# Fitting a minibinder to interleukin-18-binding protein

This site posed a problem of mixed chemistry: aromatic and aliphatic side chains lay close to both acidic and basic ones, so a binder had to cover greasy surface while accommodating the charges around it. The target was interleukin-18-binding protein isoform X1 from Spea bombifrons, and the binder was a helical protein of 64 residues. All structures and binding effects here are model predictions, and none was measured.

Target sequence: MPVAQPASSWSGQGRLGNFYLYVLLIAYSCIGPHVEALKDQPKILYPENHTTITVDREKDFKLSCIAESTWPRFNIVYWLADNNFIENAFPDERVREVPETRNNSHSTTARVATSLVFSEIKPADLNTNFTCVIADPSGVDITHVTLKKPCPAEEVAE

Starting binder: NEEEKEILEFLKELGKIAGDEEEFEKLAKKFKKRLEEEDDEDSPEVKFFAKIDLPEYFEYLKKN

Folding the sequences together gives this model.
């Protein structure tokens, strides 16, 4: 049995110990998790799921959805009201969905956004579950949003 | 080819979230309109998409 040198700069290197540590590091590198070039699922960045947003104006209120996709071209983002398309839920266009905007500069991911514009807020809107959806070939993400009015003391004034 | 497969995979994903053929077609046409605005009408993707019978493809997706 070879004599181990304690406490020197070699102390962490018992002949078998260093060999096993080195072999384990090599084996871990060879059989550890591989980072593969997989496309991530789409993700809604804003709003957070189940957020309640306070309506800060009765006219021209805007509700925005911002999402991210690793598919720069093959994605869509859109809103629903109680699981209905906005144009079907609001045929009079009191609530309308504005066209998407996209920004994918300097990135393998696209940032896409769409918004609802309310020309007027009505009481029924406070009981509506608005849903933003992002879809791409990798999957789907959704966010549910509800609205509320500000403090009732402001409402009592008239 | 690869881009054609990607379009079909995207339509498959849209088929999963659509509750019926009408919803599927609305989602697919929303994407088609965006492609037409970004690409020339001569682009391979726009041409390939134009060949797809959306009702027939939705029915295929429901079987599989």

In the starting model, the binder's first helix lay against target W71, F74, I76 and the stretch from A135 to V140. Its second helix covered target Y78 and F85 and met the charges of E87, E97, E100 and R102. Each candidate was made from the running best and compared with it. All replacements refer to the binder.

## 1. R34Y

R34Y gave a large predicted loss. Binder R34, in the second helix, had hydrogen-bonded to target N75 and the backbone of R73 and N75, and formed a salt bridge with E100. Tyrosine has neither the charge nor the several donors of arginine, which may explain the loss, though the candidate could not be placed reliably on the target.

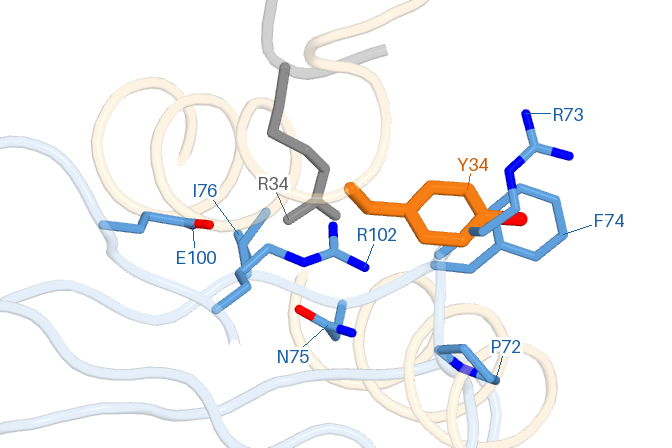
R34Y overlaid on the earlier pose near target R73, N75, E100 and R102, with the old side chain gray, the new one orange and target residues blue. These views use one predicted model apiece and draw its polar contacts as dashes; the text counts only contacts that most of the models share.

## 2. F10M

With F10M, predicted binding was improved, and this candidate became the running best. Methionine, in the first helix, touched the same target residues as phenylalanine: F74, N75, I76, A135, D136 and P137. A flexible hydrophobic chain may have fitted this hollow more comfortably than a rigid ring. Elsewhere, binder K30 gained contact with target F85 and a salt bridge to E87, while binder R34 lost its bond to the backbone of target R73.

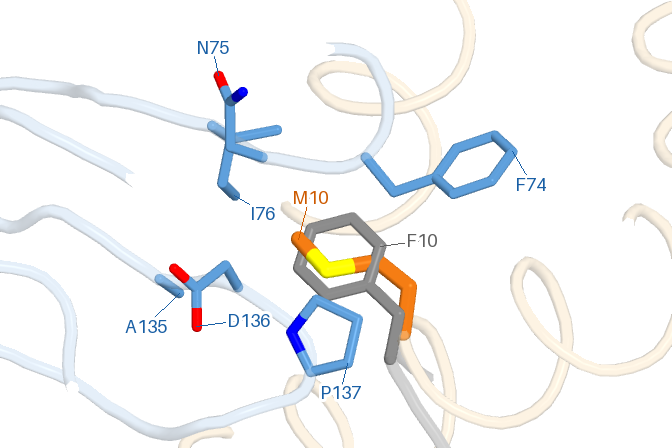
F10M among target F74, N75, I76, A135, D136 and P137.

## 3. D39F

The predicted effect of D39F was strongly negative. Binder D39, in the loop after the second helix, had formed a salt bridge with target R73, which phenylalanine could not keep. No dependable pose emerged, so the cause remained uncertain.

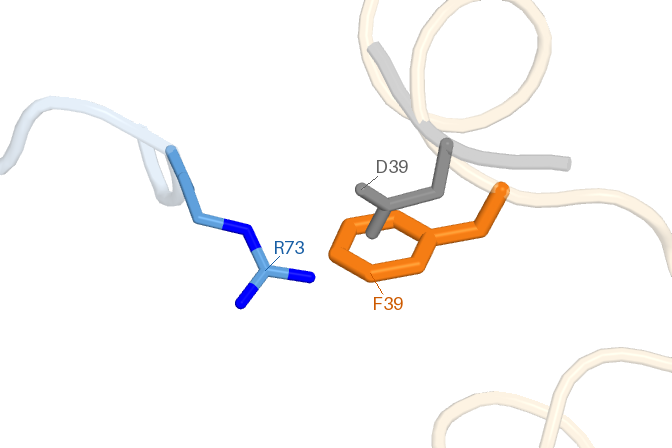
D39F overlaid on the earlier pose beside target R73.

## 4. E6M + K30H + L35F

E6M + K30H + L35F came out far behind in the prediction. Binder E6 had rested on target W71 and F74, and binder L35 on F74. Binder K30 had lain across target Y78 and F85 while pairing with E87 and E97, a role poorly suited to a shorter, mostly neutral histidine. With three replacements and no trustworthy placement, none could be singled out.

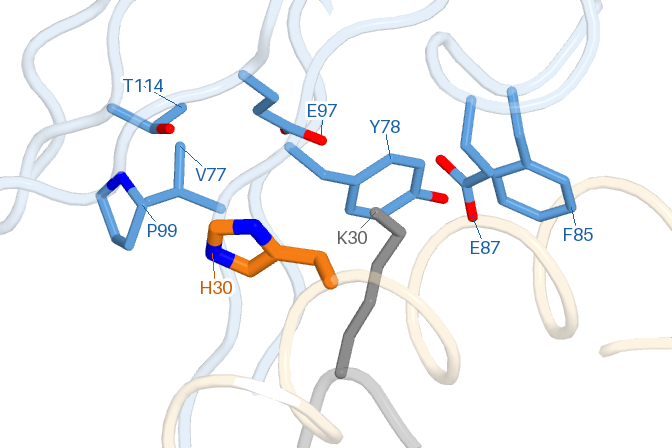
K30H overlaid on the earlier pose near target Y78, F85, E87 and E97.

## 5. N64Q

N64Q left predicted binding essentially unchanged and was not kept. Neither amide made a lasting target contact from the binder's C terminus. Binder E13 lost its contact with target D136, apparently at little cost.

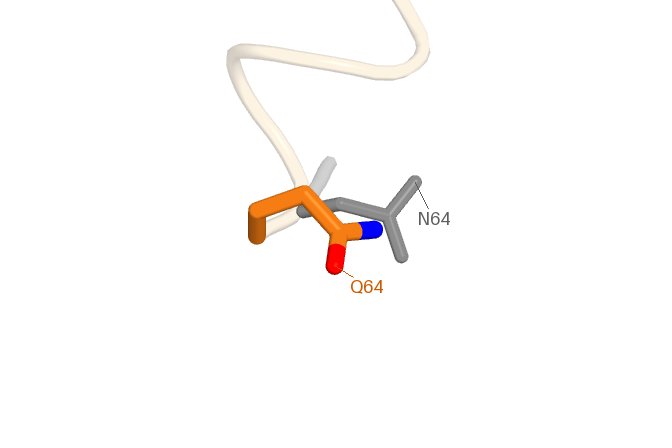
N64Q, with no target residue near enough to be drawn.

## 6. M10H

M10H was predicted to weaken binding greatly. Histidine retained most of methionine's neighbors but no longer touched target I76, and the salt bridge from binder K30 to target E87 disappeared. A polar ring was probably a poor match for the hydrophobic part of this hollow.

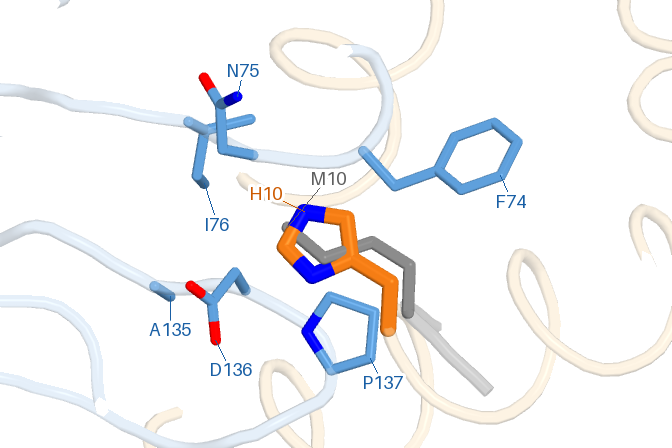
M10H among target F74, N75, I76, A135, D136 and P137.

## 7. E38R

With E38R, predicted binding was reduced. Binder E38, late in the second helix, had only grazed target R102. Arginine made hydrogen bonds to target N75 and the backbone of R73 and N75, plus a salt bridge with E100. However, it also sat near target R102, in a region already served by binder R34. Crowded positive charge plausibly outweighed the new bonds.

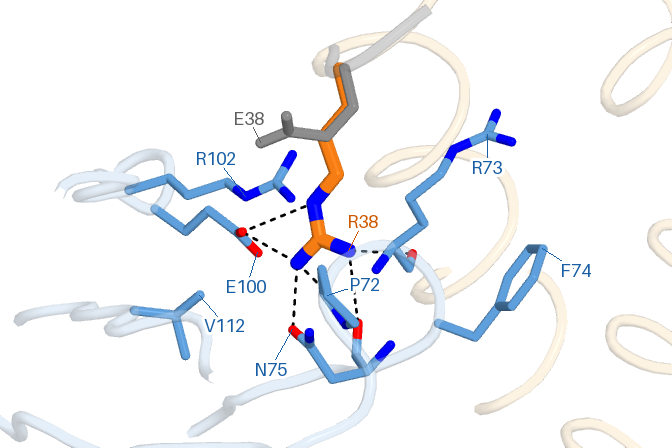
E38R near target R73, N75, E100 and R102.

## 8. E6K + K26Q + D39F

E6K + K26Q + D39F produced a predicted gain and became the running best. Binder K6 stayed on target W71 and F74. Binder Q26, in the second helix, exchanged a salt bridge with target E87 for a hydrogen bond, keeping its contacts with F85 and N88. Binder F39 lay against target R73 and F74, a reasonable setting for a ring, although both D39 and binder E45 had given up their salt bridges to R73.

D39F alone had fared badly in candidate 3, so its effect evidently depended on its companions. The gain belonged to the combination.

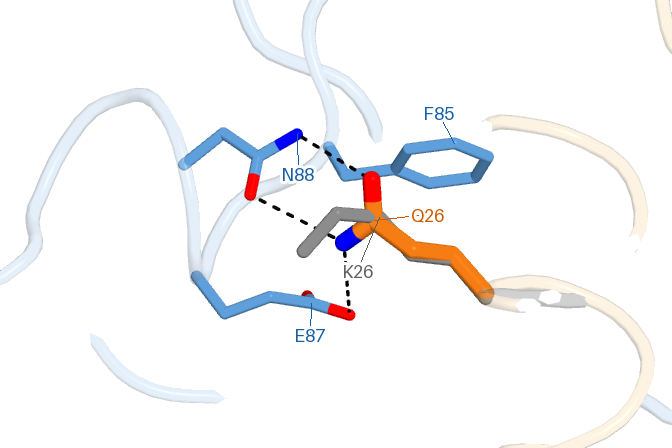
K26Q beside target F85, E87 and N88, with the old binder overlaid on the new pose.

## 9. K6F

K6F came out ahead in the prediction and was carried forward as the running best. Binder position 6, in the first helix, still touched target W71 and F74, but now presented a ring to these aromatic side chains, probably covering them better than lysine had. Farther away, binder R34 gained contact with target R102, and binder E37 formed a salt bridge with it.

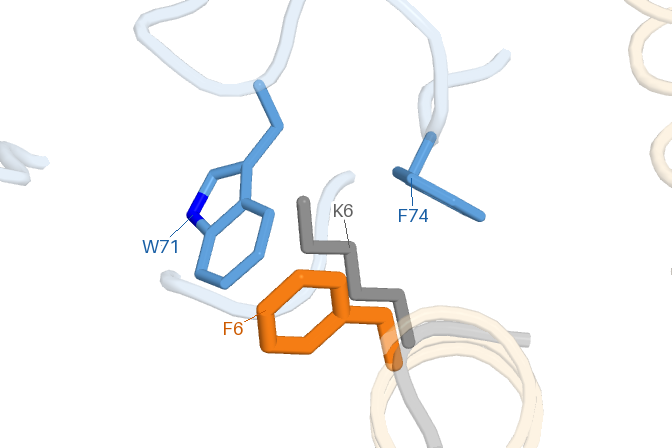
K6F against target W71 and F74.

## 10. E23Y

E23Y led to a large predicted loss. Binder E23, early in the second helix, had rested against target F85. Tyrosine might have been too bulky there, but the model found no convincing pose, and the old contact alone did not explain the result.

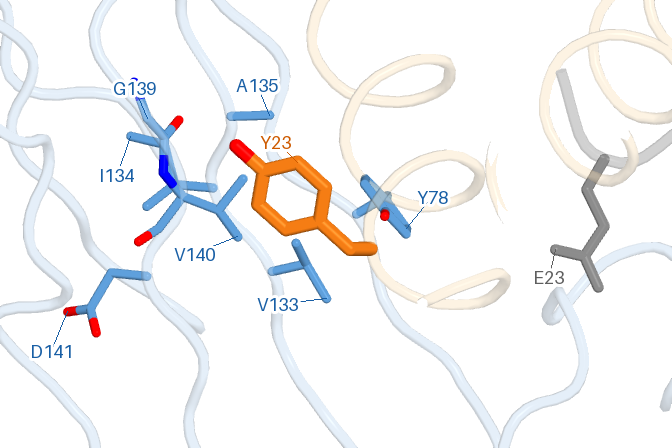
E23Y overlaid on the earlier pose near target Y78, V133, A135 and V140.

## 11. L27A + R34W + F39L

For L27A + R34W + F39L, predicted binding was sharply reduced. Binder L27 had been seated on target Y78 and F85, which alanine scarcely reached. Binder W34 made backbone hydrogen bonds to target R73 and N75 but lost arginine's bond to the N75 side chain. Binder L39 kept target R73 and let go of F74, while binder E3 lost both. The interface thinned in several places, and the shares could not be separated.

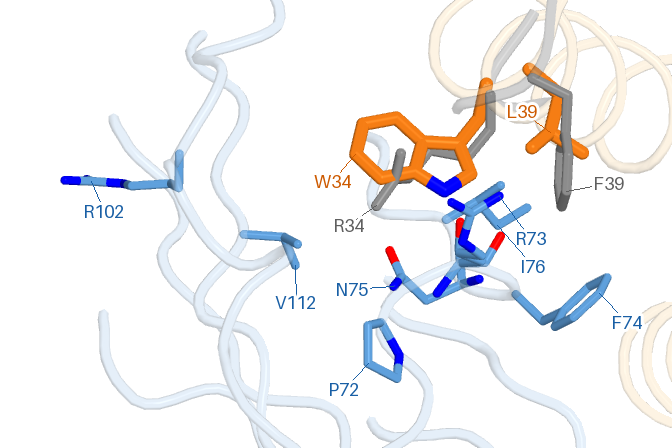
R34W and F39L near target R73, F74, N75 and R102.

## 12. M10V

The predicted effect of M10V was negative. Valine still touched target F74, D136 and P137, but fell short of N75, I76 and A135. The binder also lost salt bridges from E3 to target R73 and from E37 to target R102. Together with the histidine result, this suggested that position 10 needed reach as well as hydrophobic character.

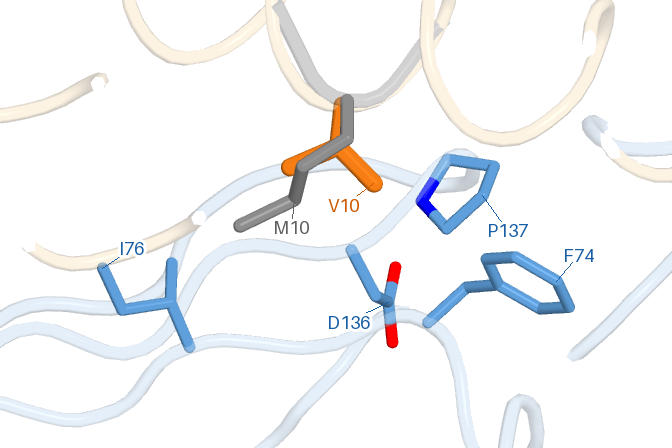
M10V near target F74, I76, D136 and P137, with the old binder overlaid on the new pose.

## 13. E9N + F31L + E38I

E9N + F31L + E38I fell far behind in the prediction, and the binder adopted a different pose. Binder E9 had only brushed target P137, whereas N9 hydrogen-bonded to the backbone of D136 and P137. Binder F31 had covered target F74 and I76, but leucine made only glancing contacts with I76 and F85. Binder position 38 moved from target R73 and R102 to I76. Losing the ring at 31 may have unseated the second helix, though that replacement was not tested alone.

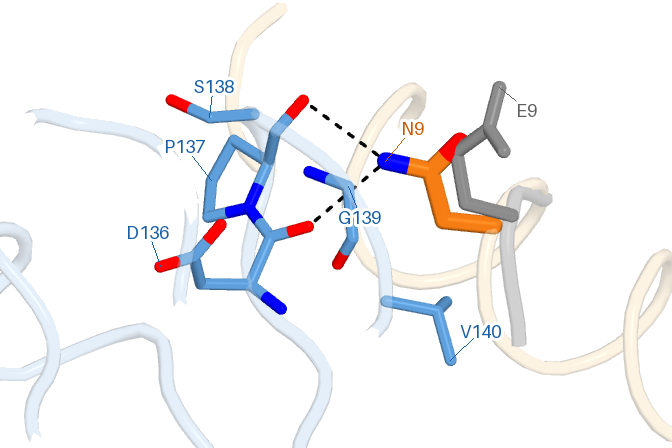
E9N near target D136, P137 and S138, with the old binder overlaid on the new pose.

## 14. F6Y

F6Y made no appreciable difference to predicted binding and was not adopted. Tyrosine lay on target W71 and F74 as phenylalanine had, suggesting that the hydroxyl added little. The salt bridge from binder E37 to target R102 vanished without an evident penalty.

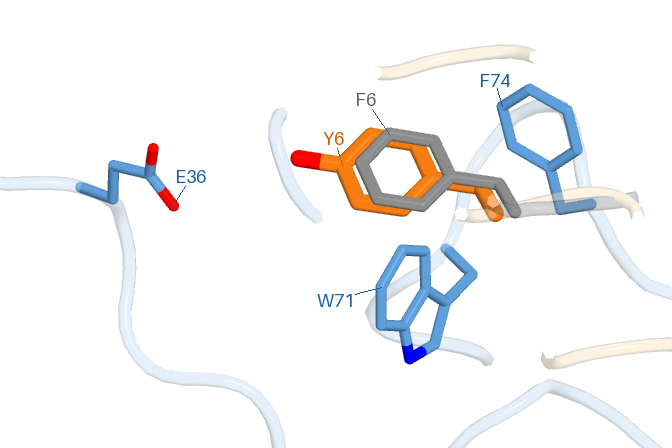
F6Y near target E36, W71 and F74.

## 15. F6K + E13M + E38V

With F6K + E13M + E38V, predicted binding was about the same, and the running best stood. Binder K6 kept target W71 and F74 but brought positive charge near R73. Binder M13, in the first helix, kept target G139 and traded V140 for D136 and P137. Binder V38 retained target R73 without the salt bridge to R102. Since phenylalanine had beaten lysine at position 6 in candidate 9, the other replacements may have compensated for its removal.

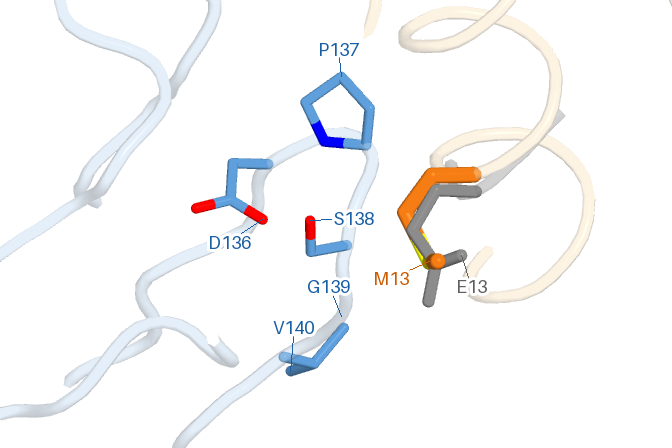
E13M beside target D136, P137, G139 and V140.

## 16. E13D + E23I + E38Q

E13D + E23I + E38Q was predicted to weaken binding severely, and no reliable complex was obtained. The replacements shortened binder E13 beside target G139 and V140, put a branched side chain where binder E23 had met target F85, and removed the charge that paired binder E38 with target R102. Their separate effects were unresolved.

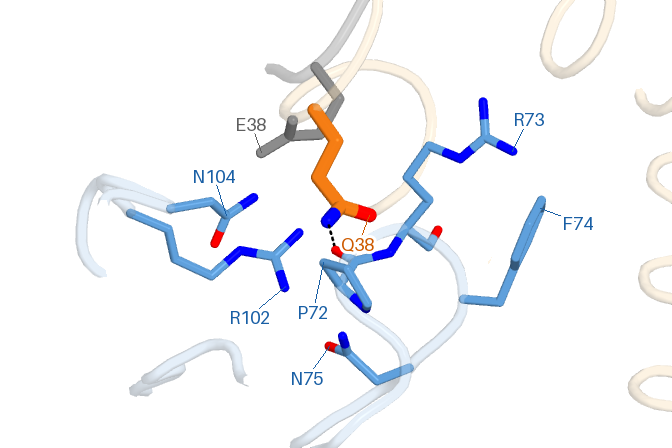
E38Q near target R73, N75 and R102.

## The final design and what the target favored

The best design overall was candidate 9, which carried E6F + F10M + K26Q + D39F relative to the start. Its predicted binding was far better than the starting binder's, and its interface was modelled with confidence.

Final binder: NEEEKFILEMLKELGKIAGDEEEFEQLAKKFKKRLEEEFDEDSPEVKFFAKIDLPEYFEYLKKN

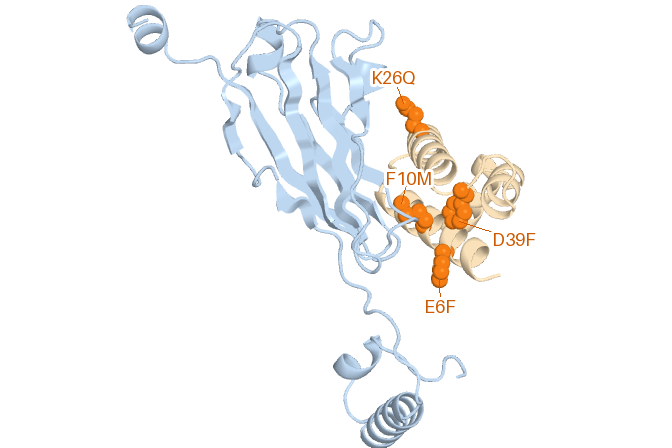
The whole final complex, with the target pale blue, the binder pale orange and the side chains that differ from the start as orange spheres.

The predictions favored hydrophobic coverage centered on target F74 and I76. The clearest preferences were a long, flexible, nonpolar side chain at binder position 10 and an aromatic ring at position 6, against target W71 and F74. Binder I7, L14, F31 and L35 filled out this patch, and L27 covered target Y78 and F85, although none was tested individually.

Around that core, the favored design kept binder R34 for hydrogen bonding at target N75, and K30 for reaching target E87 and E97. Binder Q26 and F39 were supported only as part of a combination with a change at position 6. The salt bridges to target R102 appeared more negotiable.

The predictions argued against a short or polar residue at binder position 10, tyrosine at 23 or 34, arginine at 38, and D39F on its own. Shrinking binder L27 or F31 was also suspect, though that evidence came only from combined replacements.